Designing a Minibinder for FabZ

The binder covers a largely nonpolar surface of helices, strands and loops on FabZ, a 3-hydroxyacyl-[acyl-carrier-protein] dehydratase from Micromonosporaceae. All structures and effects described here come from computation, not experiment.

Target sequence: MDTAGIAAHIPHRYPMLLIDRVTAVTPGRSLVAVKAITATEPCYRRPAGAPALADFRYPPALLLESLAQAAVILATWTEPNPDVCQGRLELGASFRGVRFPARVYPGDLVEHRITLEKSLGDTSVISGVASVGGRPVLEVDQFVLAMRDVVSFLTPELQTA

Starting 63-residue binder: MKLKDLSKKEQLEELIRFSVFGEEILKALEKGKKPKKLKKGEKMTMEDYGAEMLEYYEEKQKQ

The predicted pose of the binder on its target:
């Protein structure tokens, strides 16, 4: 799946479309996707002063978001929705065991390996590892996605819990 | 336009367009939570994620 296919599959757009290609998929089971990290990422908009290498660490939350988008592609393989305003979307409900064994910098090619551990009704339970050159940079023990009807989700009644 | 100037429905819609975990970002906005730097080996919580993503969202708005 190329970048155009990804944009037709999920609703995230610049600067938050964080998956470049899907390189392998076993529908209902697993997916491999990649994100190239470049010096031009919007997260590197310059602070004042002389930059150090540490200023170019790819933010952990964006790395997790990139993995999460790969997980959504797998979970919605047969029901894509590129439109946040209608239909049904996979939204993150929770995660557990998220850790960052190594840092990511410009020039790195991040490879996400996603496993669909369990699918029950509208809920998908996923695990994942992101790697650079075979070295883990992000590990997720459990990642829960929930399919939501967009109209119902945006109503006030859904916020009482 | 700032996120806080939108209705709650509009805030949530904007944030779910922005992130898979957009609801968590909305929680960070409501609580005024600031991101923390994770220590080596420390696990990221949902609250840590929401705060970091909210900061990134607001930084993007300064273009």
């Amino acid at each position: 799946m190329d970048t155009a296919g990804i944009a037709a599959h999920i609703p995230h757009r610049y600067p938050m479309l964080l998956i470049d290609r899907v390189t392998a998929v076993t529908p209902g089971r697993s997916l491999v996707a990649v994100k190239a990290i470049t010096a031009t990422e919007p997260c590197y908009r310059r602070p004042a002063g002389a930059p150090a290498l540490a200023d170019f660490r790819y933010p952990p939350a964006l790395l997790l978001e990139s993995l999460a988008q790969a997980a959504v592609i797998l979970a919605t393989w047969t029901e894509p929705n590129p439109d946040v305003c209608q239909g049904r979307l996979e939204l993150g409900a929770s995660f557990r065991g998220v850790r960052f064994p190594a840092r990511v910098y410009p020039g790195d090619l991040v490879e996400h390996r996603i496993t669909l551990e369990k699918s029950l009704g509208d809920t998908s339970v996923i695990s994942g590892v992101a790697s650079v050159g075979g070295r883990p940079v992000l590990e997720v023990d459990q990642f829960v996605l929930a399919m939501r009807d967009v109209v119902s989700f945006l109503t006030p009644e859904l916020q009482t819990a | 336009m700032k996120l806080k100037d939108l209705s709650k429905k509009e805030q949530l819609e904007e944030l779910i367009r922005f992130s898979v975990f957009g609801e968590e970002i909305l929680k960070a906005l409501e609580k005024g939570k600031k991101p923390k730097k994770l220590k080596k080996g420390e696990k990221m919580t949902m609250e840590d994620y929401g705060a970091e993503m909210l900061e990134y969202y607001e930084e993007k708005q300064k273009q």

Each step makes replacements in the binder and is compared with the reference, the best design so far.

1. Binder loop residue Leu38 rests on target Phe100, while Thr45 grazes target Phe95. What verdict would you give L38I/T45G? Unfavourable: predicted binding goes down, and the reference stays. Ile38 leaves Phe100 and only brushes target Arg57, while Gly45 still grazes Phe95. The lost packing or a floppier loop could be responsible.

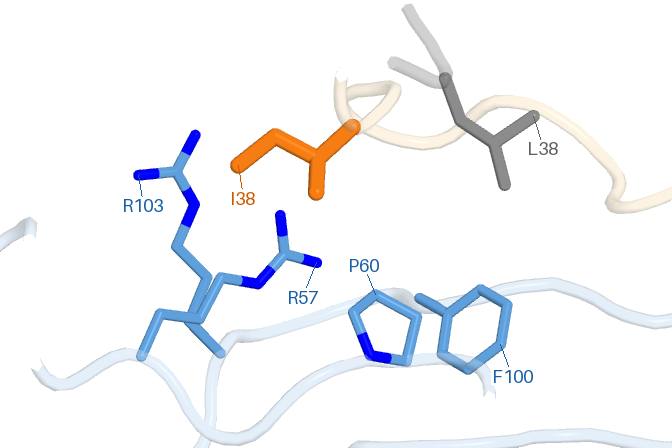
L38I near target Arg57 and Phe100, with the old side chain gray, the new one orange and target residues blue. These views use one predicted model apiece and draw its polar contacts as dashes; a bond that most other predictions lack is treated as absent in the text.

2. Binder Asp5 has no steady partner, and Arg17, in the first helix, touches target Val84 and makes a backbone hydrogen bond with His12. Does D5K/R17Q affect binding? It seems to: predicted binding improves, and both replacements are kept. Gln17 retains those contacts and adds a hydrogen bond to the backbone of target Pro11. That bond is the likelier cause, since Lys5 also lacks a partner.

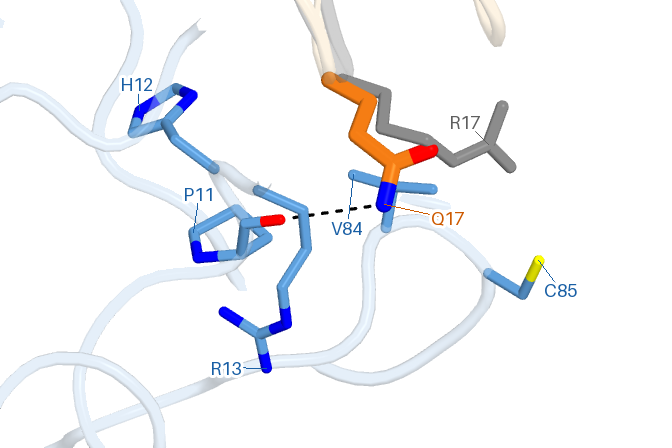
R17Q beside target Pro11, His12 and Val84.

3. Lys60, in the binder's third helix, lies against target Pro15. With K60I, would the complex be more or less stable? More stable, by prediction, so Ile60 joins the reference. It touches the same proline, whose nonpolar ring probably suits a branched hydrocarbon better than a flexible, charged chain.

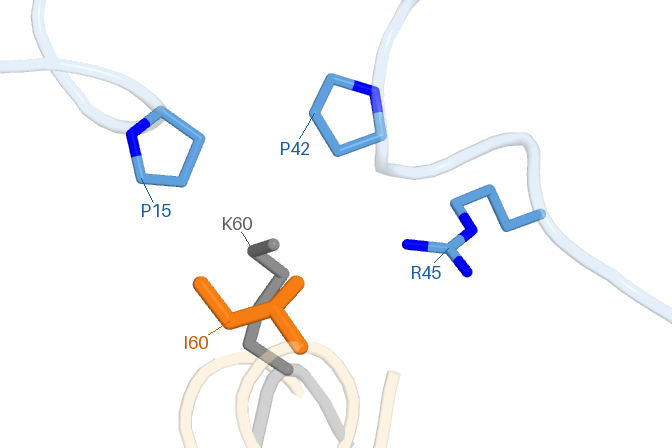
K60I with target Pro15, Pro42 and Arg45.

4. Binder Phe18 leans on target Met16, and Gln63 touches and hydrogen-bonds to target Arg45. If the reference acquires F18L/Q63K, which way would binding move? Downward, the model suggests, so the pair is dropped. Leu18 still reaches Met16, but Lys63 loses Arg45, perhaps through charge repulsion. Binder Lys62 picks up a backbone hydrogen bond with that arginine, while Gln17 loses its bond to target Pro11.

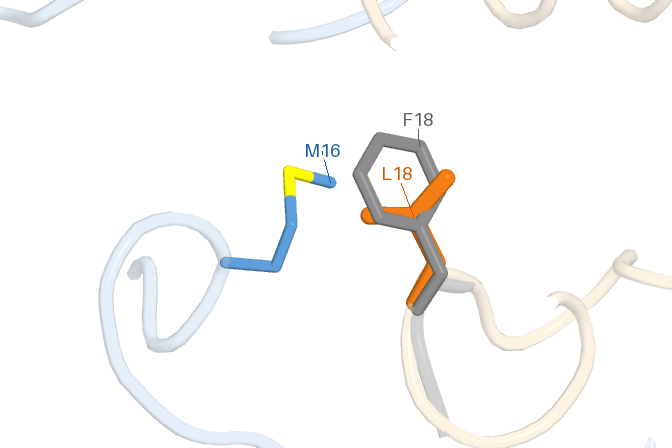
F18L next to target Met16.

5. Binder loop residue Phe21 sits against target Gly92, Ser94, Phe95 and Phe143, and Glu23 touches target Phe153. How would you judge F21A/E23Y? Very unfavourably: computed binding falls sharply, and neither is kept. Tyr23 holds on to Phe153, but Ala21 loses all the ring's partners and merely skims target Glu65. Emptying that nonpolar site is the probable cost.

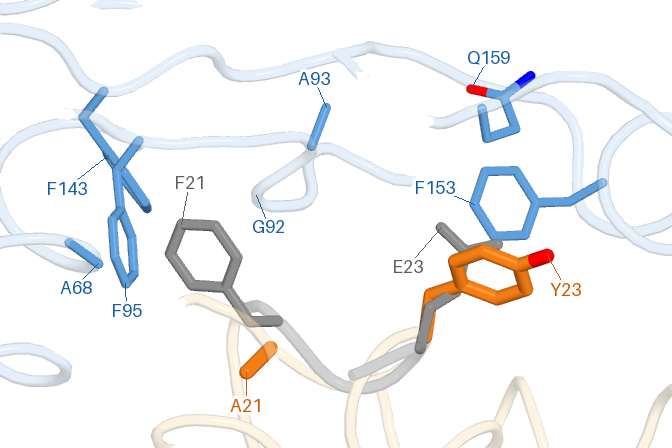
F21A/E23Y among target Gly92, Phe95, Phe143 and Phe153.

6. Binder Glu13 touches target Leu154, while Leu29, in the second helix, has no lasting target contact. Can you tell whether E13K/L29Y matters? It appears to: modelled binding improves, giving a new reference. Lys13 keeps Leu154 and also reaches target Val84 and Cys85, plausibly helped by its longer hydrocarbon stem. Tyr29 stays off the target, though an indirect contribution is possible.

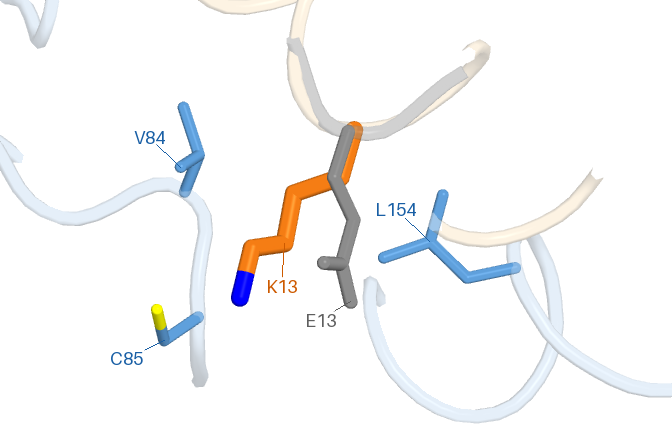
E13K with target Val84, Cys85 and Leu154.

7. Binder Ser19 hydrogen-bonds to target Glu65. Binder Met44 nestles among target Pro60, Ala61, Val98 and Phe100, pairing backbone to backbone with Val98. Would S19R/M44W make the complex more or less stable? Much less stable in the model, so the reference stands. Arg19 gives up Glu65 for target Met16, and Trp44 adds target Leu64 and Phe95 but loses the backbone pairing. The extra bulk apparently cannot repay the lost hydrogen bonds.

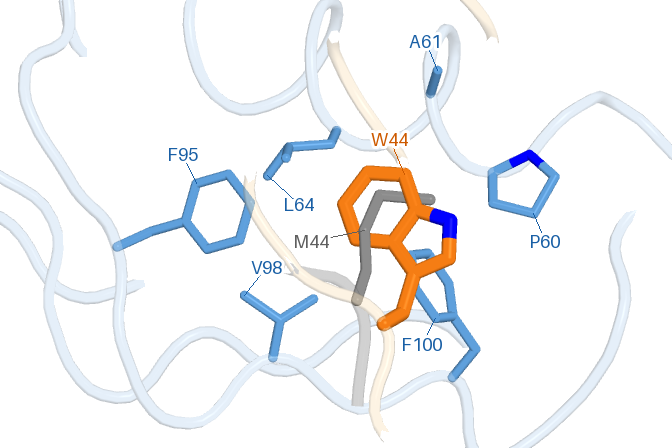
M44W among target Pro60, Ala61, Leu64, Phe95, Val98 and Phe100.

8. In the binder's first helix, Lys8 has no steady partner and Leu12 lies on target Phe153 and Leu154. Where would K8E/L12H take binding? Downward, by prediction, and both are discarded. Glu8 gains no partner, and His12 keeps only Phe153. A polar ring may be a poorer match than leucine for this greasy patch.

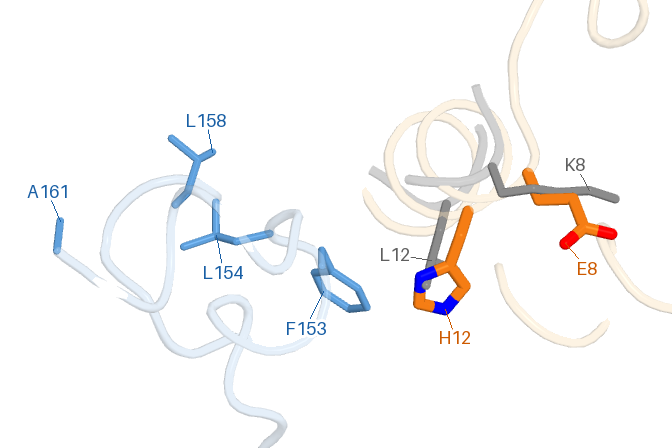
K8E/L12H near target Phe153 and Leu154.

9. Binder Lys8 remains free of the target, and Ile60 rests on target Pro15. What is your verdict on K8A/I60V? Strongly unfavourable: predicted binding drops steeply, and the reference is unchanged. Ala8 touches nothing on the target and Val60 still meets Pro15, so these contacts do not explain the drop. Elsewhere, binder Lys9 and Leu12 lose target Leu154, and Phe18 gains target Pro11 and His12, suggesting that the first helix shifts.

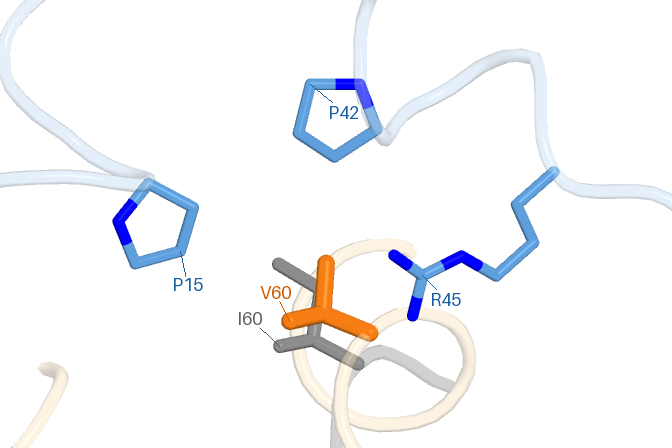
I60V with target Pro15, Pro42 and Arg45.

10. Binder Tyr56 touches target Met16, Cys43 and Leu62 and hydrogen-bonds to the Cys43 backbone. Binder Glu59 makes a salt bridge and a backbone hydrogen bond with target Arg45. Does Y56I/E59Y change binding? It seems to: computed binding improves, and both are adopted. Ile56 settles against target Pro59 and Leu62, while Tyr59 lies on Arg45 and hydrogen-bonds to the backbone of target Tyr44. Binder Glu55 takes over the salt bridge, and Ile60 reaches target Pro42. The third helix seems to repack as a whole.

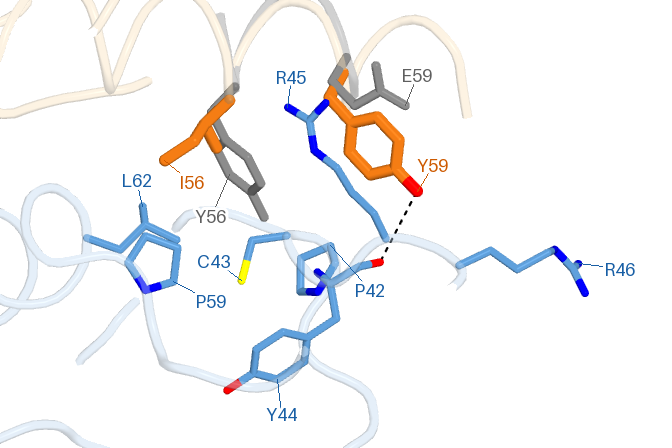
Y56I/E59Y near target Cys43, Tyr44, Arg45, Pro59 and Leu62.

11. Binder Phe18 touches target Met16, and Glu52 lies against target Ala61, hydrogen-bonding to its backbone. If F18L/E52D went in, what would happen to the complex? It is predicted to be far less stable, so neither stays. Leu18 keeps Met16, but Asp52, one carbon shorter, seems unable to reach the Ala61 backbone. Leu18 also appeared in step 4 and may share the blame.

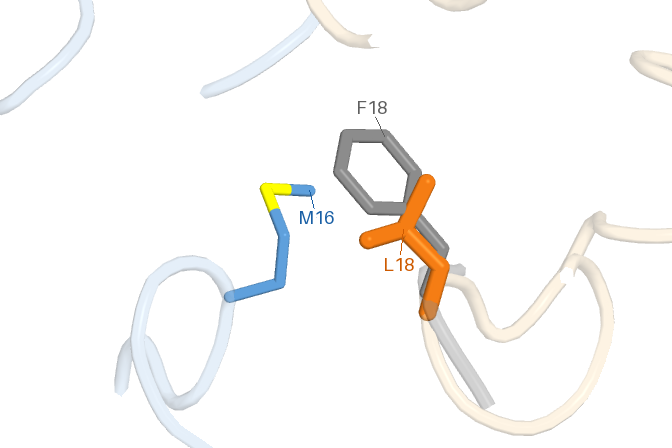
F18L beside target Met16.

12. Binder Gln17 hydrogen-bonds with target Pro11 and His12 and touches Val84. Binder Tyr49 covers target Ala61, Leu64 and Phe95 and hydrogen-bonds to Glu65. Which way would Q17L/Y49W move binding? Far downward, the model indicates, and the pair is set aside. Leu17 loses the Pro11 bond, and Trp49 keeps its packing but trades the Glu65 bond for one to the Ala61 backbone. Both lost bonds plausibly matter.

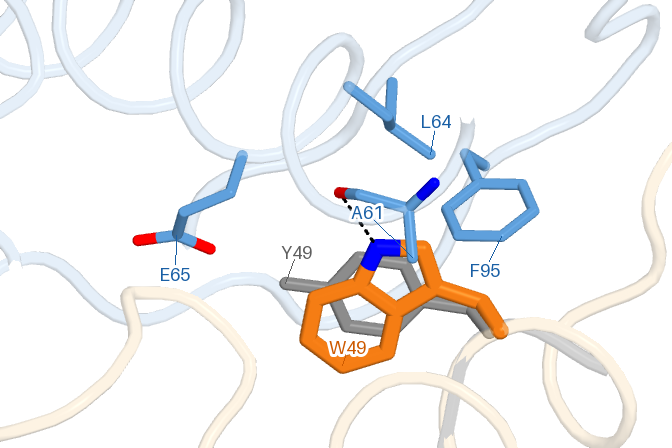
Y49W with target Ala61, Leu64, Glu65 and Phe95.

13. Binder Phe21 fills the site by target Gly92, Ser94, Phe95 and Phe143, and Tyr59 engages target Tyr44 and Arg45. How would you rate F21V/Y59E? Unfavourably: modelled binding goes down, and the reference holds. Val21 reaches only Gly92, echoing step 5 in suggesting that this site needs bulk. Glu59 does not recover its earlier salt bridge, and binder Glu55 loses its own with Arg45.

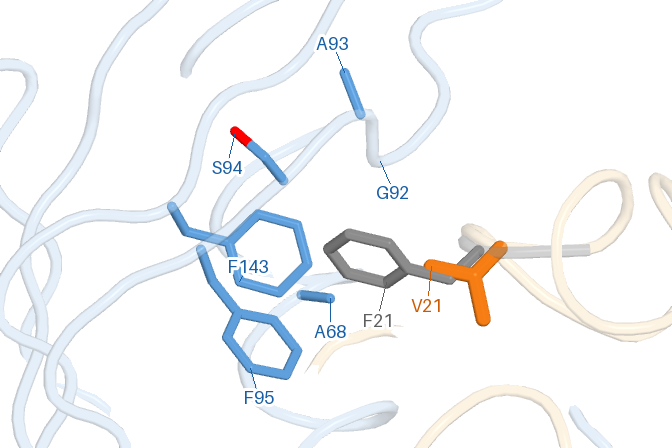
F21V among target Gly92, Ser94, Phe95 and Phe143.

14. Binder Tyr49 offers its hydroxyl to target Glu65, and Ile56 touches target Pro59 and Leu62. Does Y49F/I56L make a difference? Apparently so: predicted binding weakens, and neither is retained. Both new residues keep their packing partners, but Phe49 cannot hydrogen-bond to Glu65. Tryptophan also lost this bond, which points to the hydroxyl, although neither was tried alone.

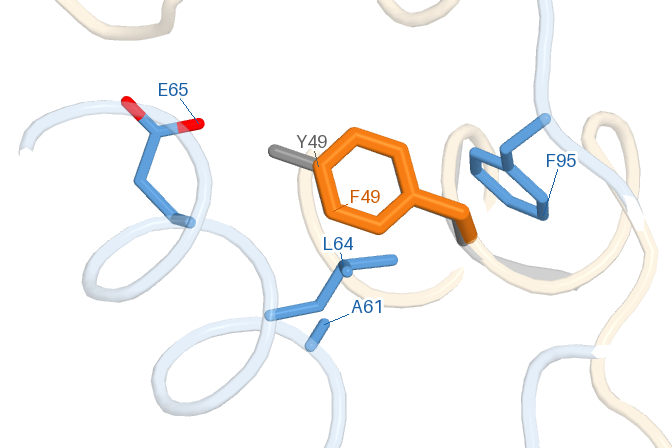
Y49F with target Ala61, Leu64, Glu65 and Phe95.

15. Binder Leu12 covers target Phe153 and Leu154, and Glu52 bonds to the backbone of target Ala61. Would L12R/E52A leave the complex more or less stable? Less stable, as computed, so the reference remains. Arg12 keeps both partners but brings charge to a nonpolar patch. Ala52, like aspartate before it, loses the hydrogen bond and hardly meets Ala61. Either change could contribute.

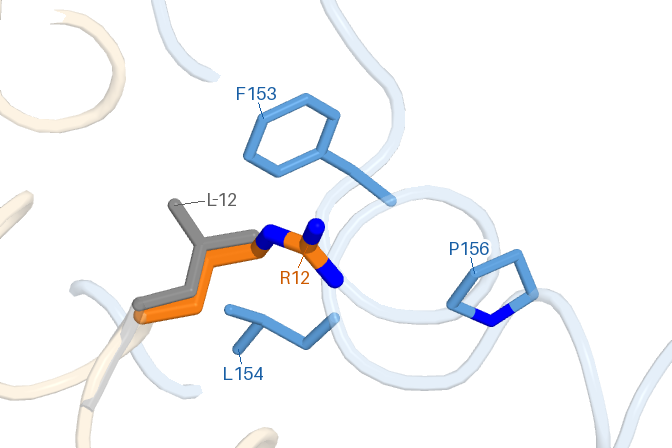
L12R beside target Phe153 and Leu154.

16. Binder Leu12 sits on target Phe153 and Leu154, while Met53 fits against target Ala61, Leu62 and Glu65. Where would binding go with L12Q/M53F? Steeply downward, by prediction, and both are dropped. Gln12 loses Leu154, and Phe53 keeps Leu62 but exchanges Ala61 and Glu65 for target Met16. A rigid ring may fit poorly where methionine can bend, and polarity at position 12 may again be costly.

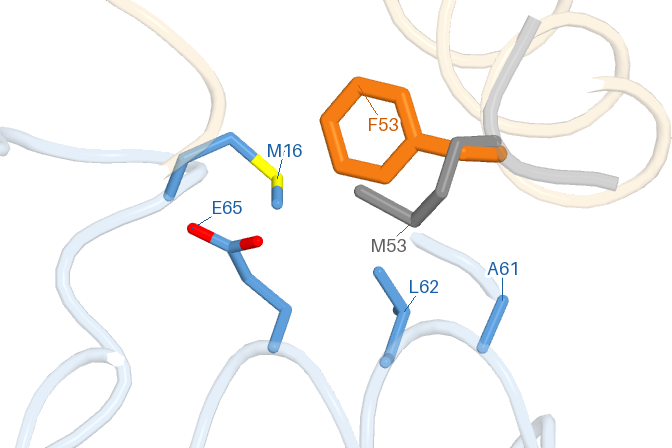
M53F among target Met16, Ala61, Leu62 and Glu65.

The best design is the reference from step 10, carrying D5K/E13K/R17Q/L29Y/Y56I/E59Y/K60I. It is predicted to bind far better than the start, and its interface is modelled with confidence.

Final binder: MKLKKLSKKEQLKELIQFSVFGEEILKAYEKGKKPKKLKKGEKMTMEDYGAEMLEIYEYIQKQ

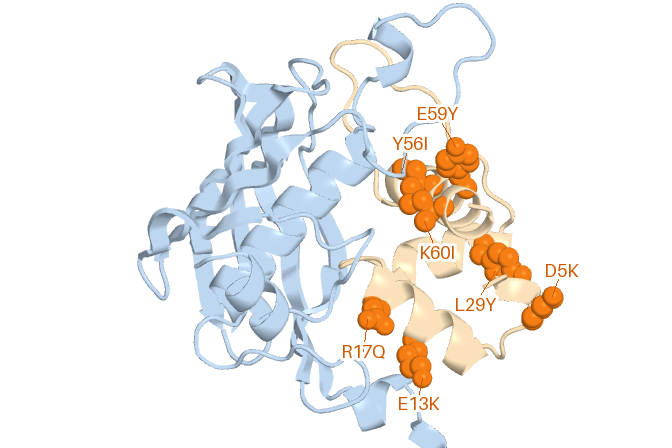
The final complex, with the target pale blue, the binder pale orange and side chains that differ from the start as orange spheres.

What does this target want? Most replacements came in pairs, so individual preferences are inferences. The predictions favor a large aromatic side chain at binder position 21, against target Phe95 and Phe143, and flexible methionines at 44 and 53, around target Ala61. Binder Val20, never varied, also sits centrally, against target Ala68 and Val72. Nonpolar side chains suit the edges: binder Leu12 on target Phe153 and Leu154, Phe18 on Met16, Leu38 on Phe100, Ile56 on Leu62 and Ile60 on Pro15. The stem of binder Lys13 extends this packing to target Cys85.

The predictions also favor polar groups with the reach to meet their partners: binder Ser19 and Tyr49 for target Glu65, and binder Gln17, Glu52 and Tyr59 for the target backbone at Pro11, Ala61 and Tyr44, with binder Glu55 facing target Arg45. They argue against shrinking binder positions 21, 52 or 60, making position 12 polar, forcing rings into 44 or 53, and giving up the hydrogen bonds to target Glu65.